Side-chain swaps in a nanobody against a Dermacentor nucleoredoxin-like protein

The starting design is a nanobody directed at nucleoredoxin-like protein 2 isoform X3 from Dermacentor, possibly a single domain of it.

Target: MADIFKGKSLIKKDGKSFPAEPVLRDKQLICLYFAAQWCPPCRMFTPVLANVYKDAKEDNLAIEVVFISADRNKQDMLNYMRTSHGDWYGLPFDDPLQRRTALPAAGASRGGYSR

Starting nanobody: QVQLQESGGGLVQAGGSLRLSCAASERTLNILIMGWFRQGPGKEREFAAAIIRSSGSTYYADSVKGRFTISRDNDKNTVYLQMNSLKPDDTAVYYCAAMALRFVGGTATATIFDYWGQGTQVTVSS

In silico complex, binder last:
């Protein structure tokens, strides 16, 4: 998992960029969150994940969340992060990895419901 | 690989109750979160309830809060959705979903709700 982010940057909801390696190097669990603001189940679940993340950080668990957006444009991605997400990271919208939607092992069979 | 099996759906009169079950078959993956989503006729799929397996913390959509209760049996990798005071608007296919750990290159990763059941029909008659 760290190799997939090697040489990459991650962003926070305010648009600030961080090298991925220092962010992820010491994490024991990396949560990949494939979502989009246009996805109703995602909009309803994102606050739940934010609470889980907050609790994990308060317990000093070595966890990180990386949002991988299926939003249609960068502004929608950042708006979604700003309004609903926890204080975690996203893959930059223009990163080629954003377009690997067929890559998640279970993603091809996400019940055929998500877009 | 996680397989989810829902049961307990059916026809019930308004004001009645049903209990849904969702069993996860895979013992080697640690399930972190299980939840229920639903899709009514002509509607988009929506979140209903979720439970954090380790802590037992529960989360509900406003439309079901106070009427539905999600619970777990950790020994069986099973969650339940107790649905009380059912209304015709609760008519939907109910889907179980799960977030589970996997290891990639020695690092634990999880993809949010990448495991889904086939759904069970709940019909509430007026």

Residues are numbered sequentially along each chain, without an antibody scheme. The nanobody's CDR3 runs alongside a target strand, forming backbone hydrogen bonds with the target's Ile30 and Leu32. Its framework and CDR2 lie against the target's helical surface from Pro41 to Val52.

All structures and outcomes here come from computation, not experiment. Every swap is in the nanobody, and each mutant is built on and compared with the best design so far, called the template.

Is Thr107Ser in CDR3 likely to harm binding? Prediction: No, it is likely neutral. Threonine rests against target Ile30, while serine, one methyl smaller, touches target Met1 and hydrogen-bonds to its backbone. The exchange seems even, and the template stays.

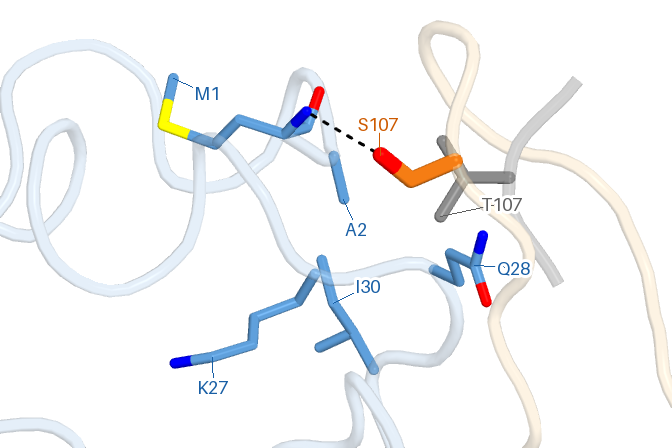
Thr107Ser near target Met1 and Ile30, with the old side chain gray, the new one orange and target residues blue. The close-ups each come from a single predicted structure, whose polar contacts are dashed; a bond that most other predictions lack is treated as absent in the text.

In the model, does Arg102His in CDR3 tighten or loosen the complex? Prediction: Neither. The pose shifts, but neither side chain holds a steady target contact, so there is probably little to lose. Arg102 stays.

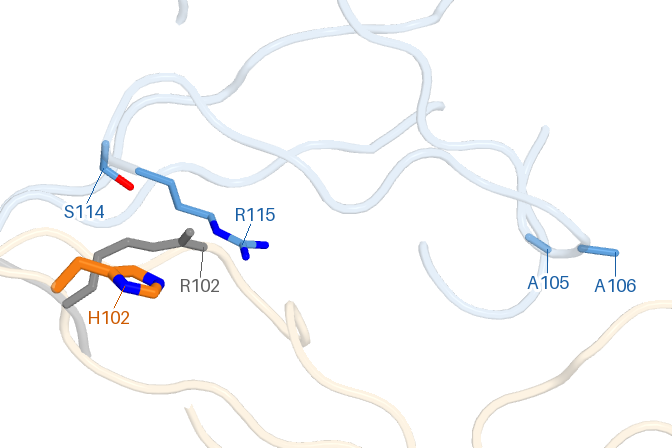
Arg102His with target Ala105 and Ala106.

Can the CDR3 mutant Met99Leu out-bind the template? Prediction: No, it falls short. Methionine lies against Cys31 on the target strand, and with leucine the model cannot place the nanobody reliably. A branched side chain may fit poorly where a slender, flexible one sits.

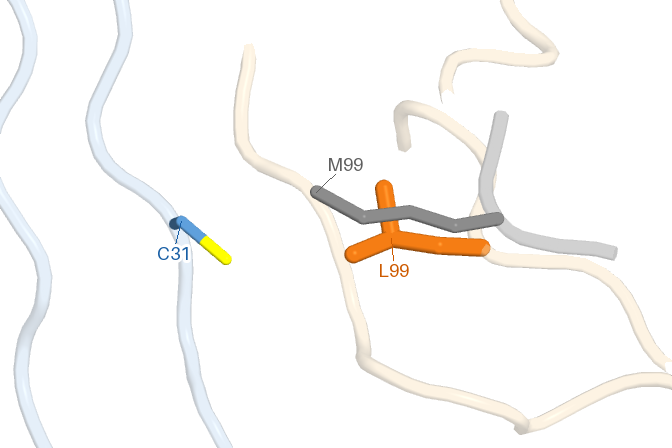
Met99Leu with target Cys31.

True or false: Ala110Phe in CDR3 would cost some binding. Prediction: True, binding is lost. Alanine's backbone pairs with target Ile30 and Leu32, whereas the mutant has no dependable docking position. A bulky ring plausibly keeps the two backbones apart.

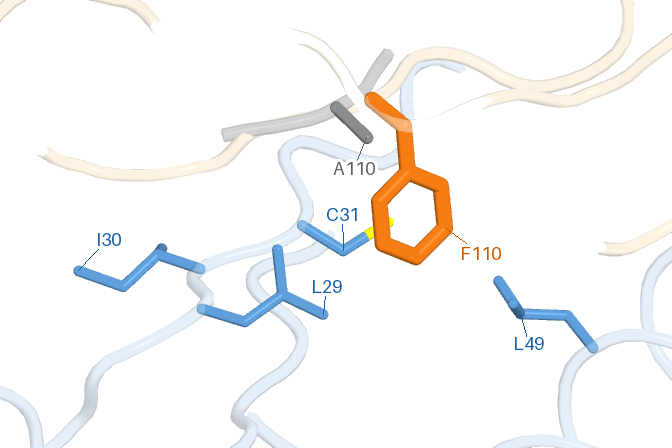
Ala110Phe with target Leu29, Ile30 and Cys31.

Is Ile33Leu in CDR1 likely to harm binding? Prediction: No, it is likely beneficial. Isoleucine has no lasting target contact, while leucine just grazes target Phe45. Moving the branch outward may suit this nonpolar surface, though so faint a contact explains little. This mutant becomes the template.

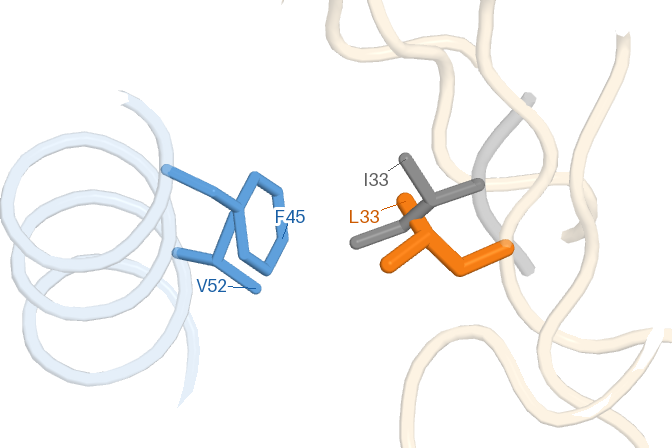
Ile33Leu with target Phe45 and Val52.

Does Thr111Tyr in CDR3 tighten or loosen the modelled complex? Prediction: It loosens it. Threonine touches target Phe34, and tyrosine reaches Leu32 and Pro104 as well. The wider contact does not pay, perhaps because the ring is too large or its hydroxyl too polar here.

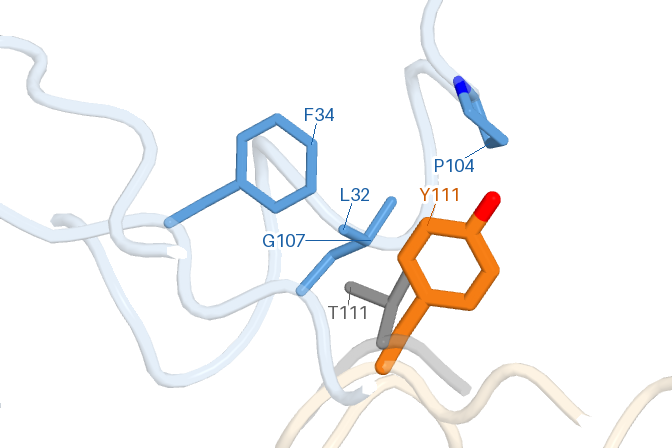
Thr111Tyr with target Leu32, Phe34 and Pro104.

Can the CDR2 mutant Tyr59Val out-bind the template? Prediction: No, it binds less well. Tyrosine covers Val48 and Val52 on the target helix. In the shifted mutant pose, valine meets target Met44 instead, and nanobody Phe47 picks up target Pro41. Valine is probably too short to replace the ring.

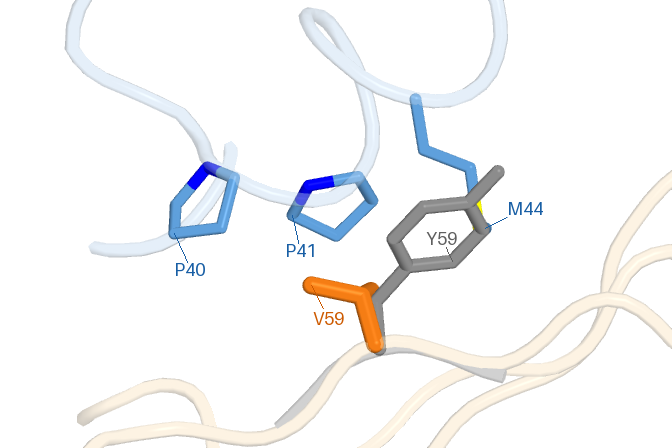
Tyr59Val with target Pro40, Pro41 and Met44, the old binder laid onto the new pose.

True or false: the CDR3 pair Thr111Ile/Phe113Asn would cost some binding. Prediction: False; it gains binding. Isoleucine extends threonine's contact with target Phe34 to Leu32 and Pro104, a nonpolar patch that should suit it. Asparagine gives up phenylalanine's contact with target Phe45.

The pose also shifts. Framework Phe37 moves from target Pro41 to Met44 and Phe45, and framework Arg45 gains target Met44, while nanobody Phe47 and Tyr59 lose target Met44 and Val48, respectively. This mutant alone cannot apportion credit between the swaps, and both enter the template.

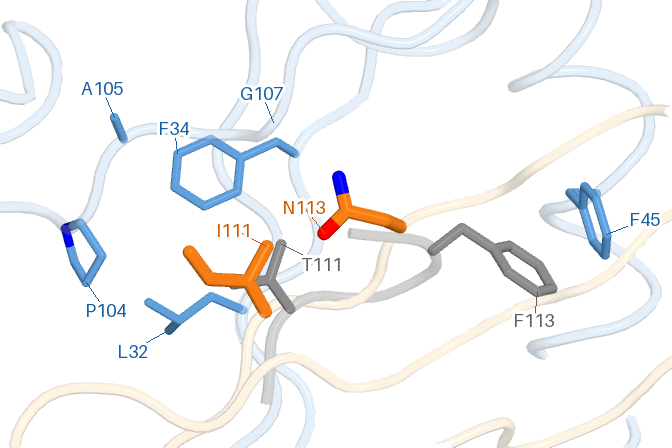
Thr111Ile/Phe113Asn with target Leu32, Phe34, Phe45 and Pro104.

Is Leu33Phe/Leu101Gly, spanning CDR1 and CDR3, likely to harm binding? Prediction: No, it is likely neutral. Phenylalanine presses on target Phe45, Val48 and Val52, which leucine only brushes. Glycine drops faint contacts with target Leu29 and Cys31. The swaps may cancel or may each matter little, and neither is kept.

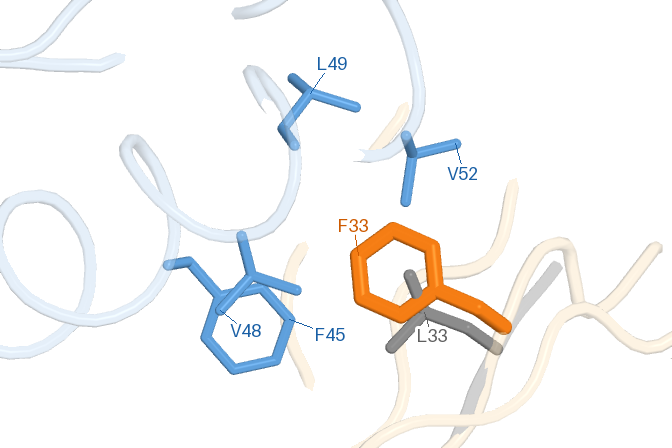
Leu33Phe with target Phe45, Val48 and Val52.

In the model, does Ala108Arg in CDR3 tighten or loosen the complex? Prediction: It tightens it. Arginine keeps alanine's backbone pairing with target Ile30 and adds hydrogen bonds to the backbone of target Leu24, Arg25 and Lys27. Its long side chain ends in several donors, a likely match for carbonyls where a helix gives way to a loop. Arg108 joins the template.

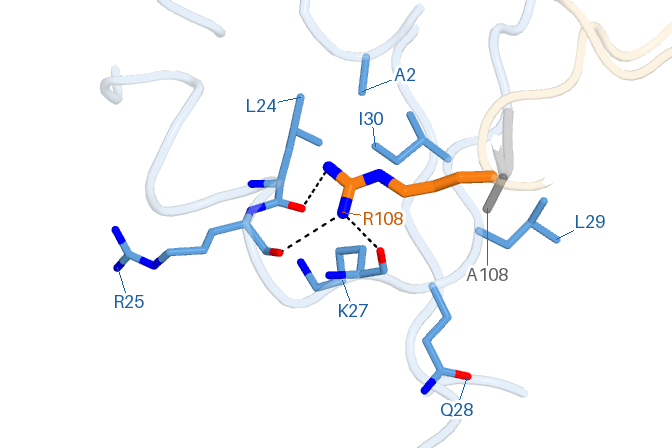
Ala108Arg with target Leu24, Arg25, Lys27 and Ile30.

Can the CDR3 mutant Thr109Val out-bind the template? Prediction: No, it falls short. Threonine touches target Met1 and Leu32, but valine keeps only Leu32. The pose moves, with the framework gaining target Pro40 and Pro41 and nanobody Ala97 losing target Phe45. Since the side chains are similar in shape, the hydroxyl may help position the loop.

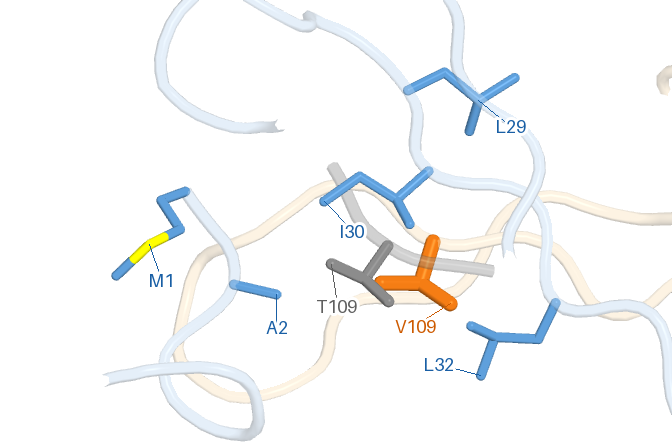
Thr109Val with target Met1 and Leu32.

True or false: Val104Met in CDR3 would cost some binding. Prediction: False; binding is retained. Both nonpolar side chains lean on target Met1, and the extra length finds no new partner. Val104 stays.

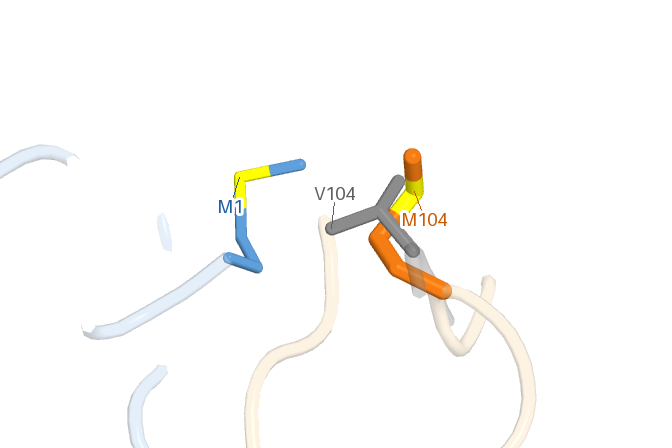
Val104Met with target Met1.

Is Ile52Tyr in CDR2 likely to harm binding? Prediction: Yes, it is likely harmful. Both side chains sit against target Val52, and nanobody Leu33 even gains contact with target Val48. The contacts do not explain the loss, though a compact aliphatic group may fit this helix better.

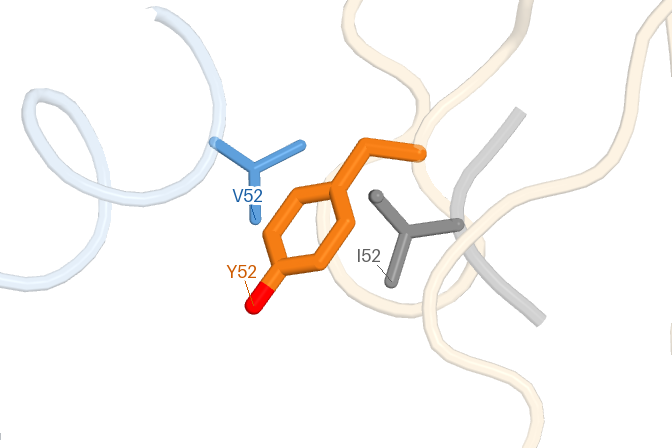
Ile52Tyr with target Val52.

Does the CDR3 reversion Ile111Thr tighten or loosen the modelled complex? Prediction: It loosens it. Threonine keeps target Leu32 and Phe34 and adds Pro104, while nanobody Arg108 gains target Gln28. Contact chemistry seems to matter more than contact number, since isoleucine offers this patch pure hydrocarbon. Tested alone, the reversion shows that Ile111 contributes to the template's predicted binding.

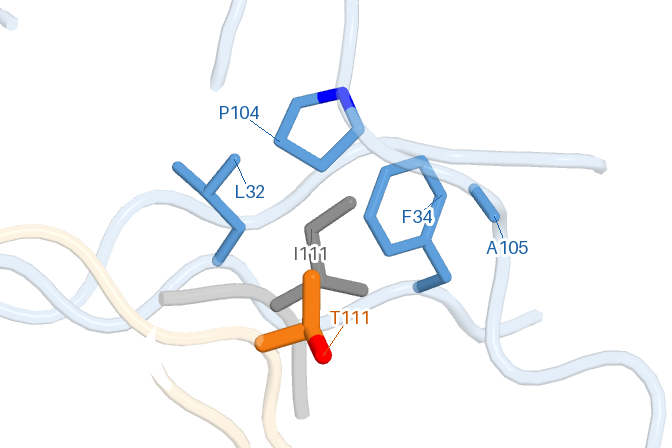
Ile111Thr with target Leu32, Phe34 and Pro104.

Can the CDR3 mutant Ile112Arg out-bind the template? Prediction: No, it falls far short. Isoleucine nestles among target Cys31, Tyr33 and Leu49, and its backbone pairs with Leu32. Arginine hydrogen-bonds to target Tyr33 and the Phe34 backbone, but loses Cys31, Leu49 and the strand pairing. Placing a charge in this hydrophobic site is probably very costly.

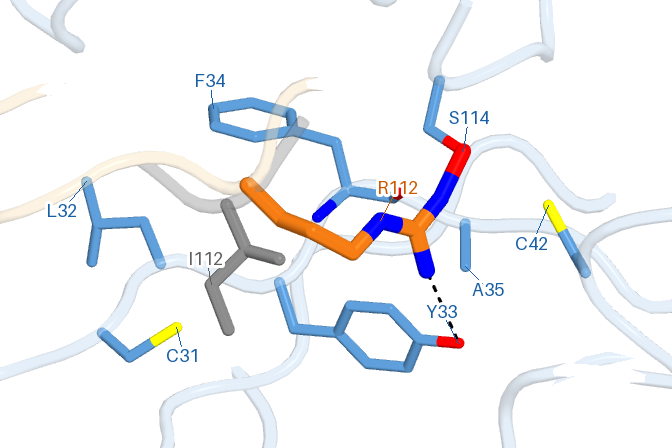
Ile112Arg with target Cys31, Leu32, Tyr33 and Phe34.

True or false: Asn113Asp in CDR3 would cost some binding. Prediction: False; binding improves. Asparagine rests on target Gly107, whereas aspartate lightly touches target Ala106, Ser109 and Arg110. Neighboring nanobody Ile112 gains a backbone hydrogen bond to that arginine. The negative charge may help hold Arg110 nearby, although Asp113 forms no salt bridge itself. This mutant becomes the template.

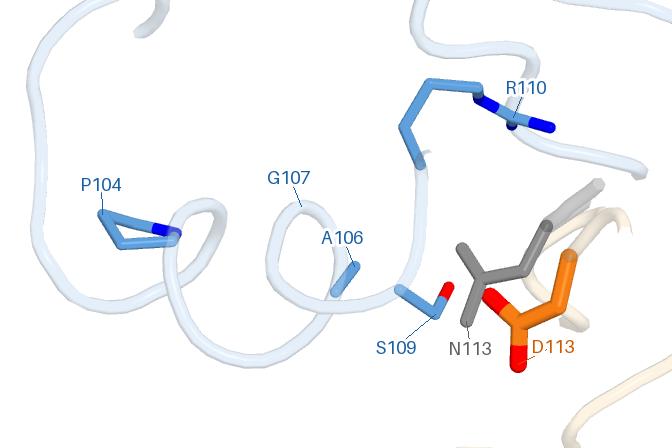
Asn113Asp with target Ala106, Gly107, Ser109 and Arg110.

Is Arg102Tyr in CDR3 likely to harm binding? Prediction: Yes, it is likely harmful. In this template, arginine hydrogen-bonds to the backbone of target Ala105. Tyrosine makes no stable contact, and nanobody Ile112 loses its bond to target Arg110. Histidine was probably tolerated earlier because Arg102 then had no bond to lose.

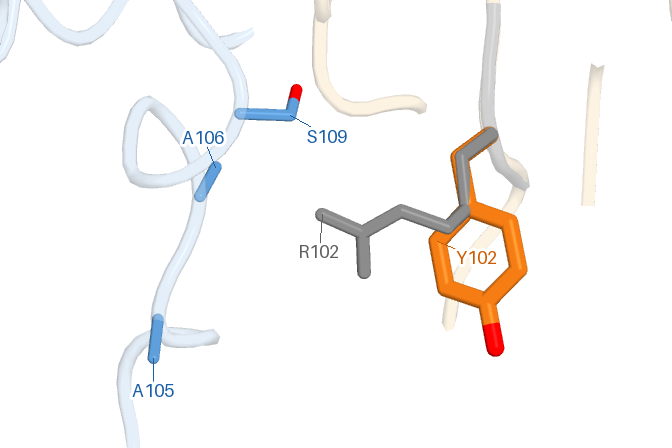
Arg102Tyr with target Ala105, Ala106 and Ser109.

In the model, does Phe103Ile in CDR3 tighten or loosen the complex? Prediction: It loosens it. Phenylalanine lies on Leu29 of the target strand, which isoleucine scarcely reaches. The ring's length and breadth seem to matter, so the template stays.

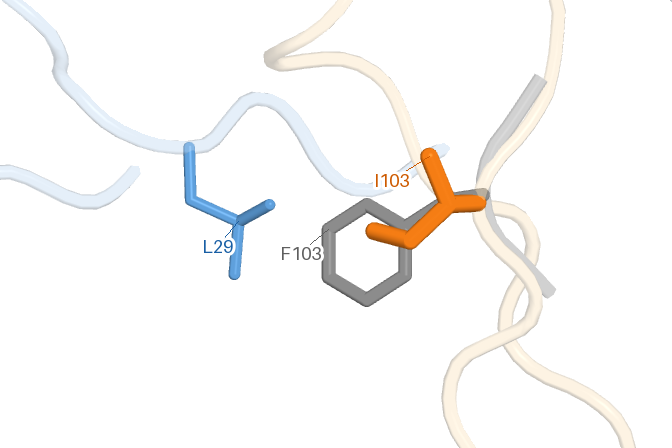
Phe103Ile with target Leu29.

The best design overall carries Ile33Leu/Ala108Arg/Thr111Ile/Phe113Asp, the last reached by way of asparagine. It is predicted to bind far better than the start, with a confidently modelled interface.

Final nanobody: QVQLQESGGGLVQAGGSLRLSCAASERTLNILLMGWFRQGPGKEREFAAAIIRSSGSTYYADSVKGRFTISRDNDKNTVYLQMNSLKPDDTAVYYCAAMALRFVGGTRTAIIDDYWGQGTQVTVSS

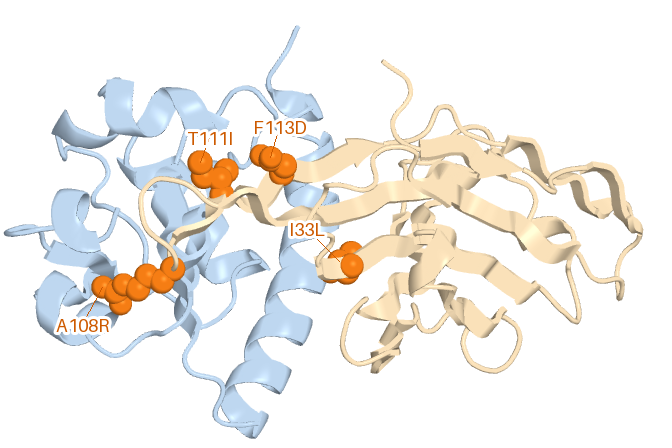
The final complex, with the target pale blue, the nanobody pale orange and side chains that differ from the start as orange spheres.

For this target, the predictions favor a CDR3 that pairs with the strand at target Ile30 and Leu32. They favor a small residue at nanobody position 110 and isoleucines at 111 and 112, the first against target Leu32 and Phe34, the second among target Cys31, Tyr33 and Leu49. Nearby, they prefer threonine at 109, flexible methionine at 99 and an aromatic ring at 103.

Around that core, they favor nanobody arginines at 108 and 102 to bond with the target backbone, and aspartate at 113 near target Arg110, which forms a salt bridge with nanobody Asp114. Against the target's helical surface, they prefer nanobody Leu33, Ile52 and Tyr59, with framework Phe37, Phe47 and Trp116 supplying nonpolar cover.

Nanobody positions 104 and 107 tolerate the conservative swaps tried. The predictions argue against bulky rings at 52, 110 and 111, shorter side chains at 59 and 103 and, above all, a charge at 112.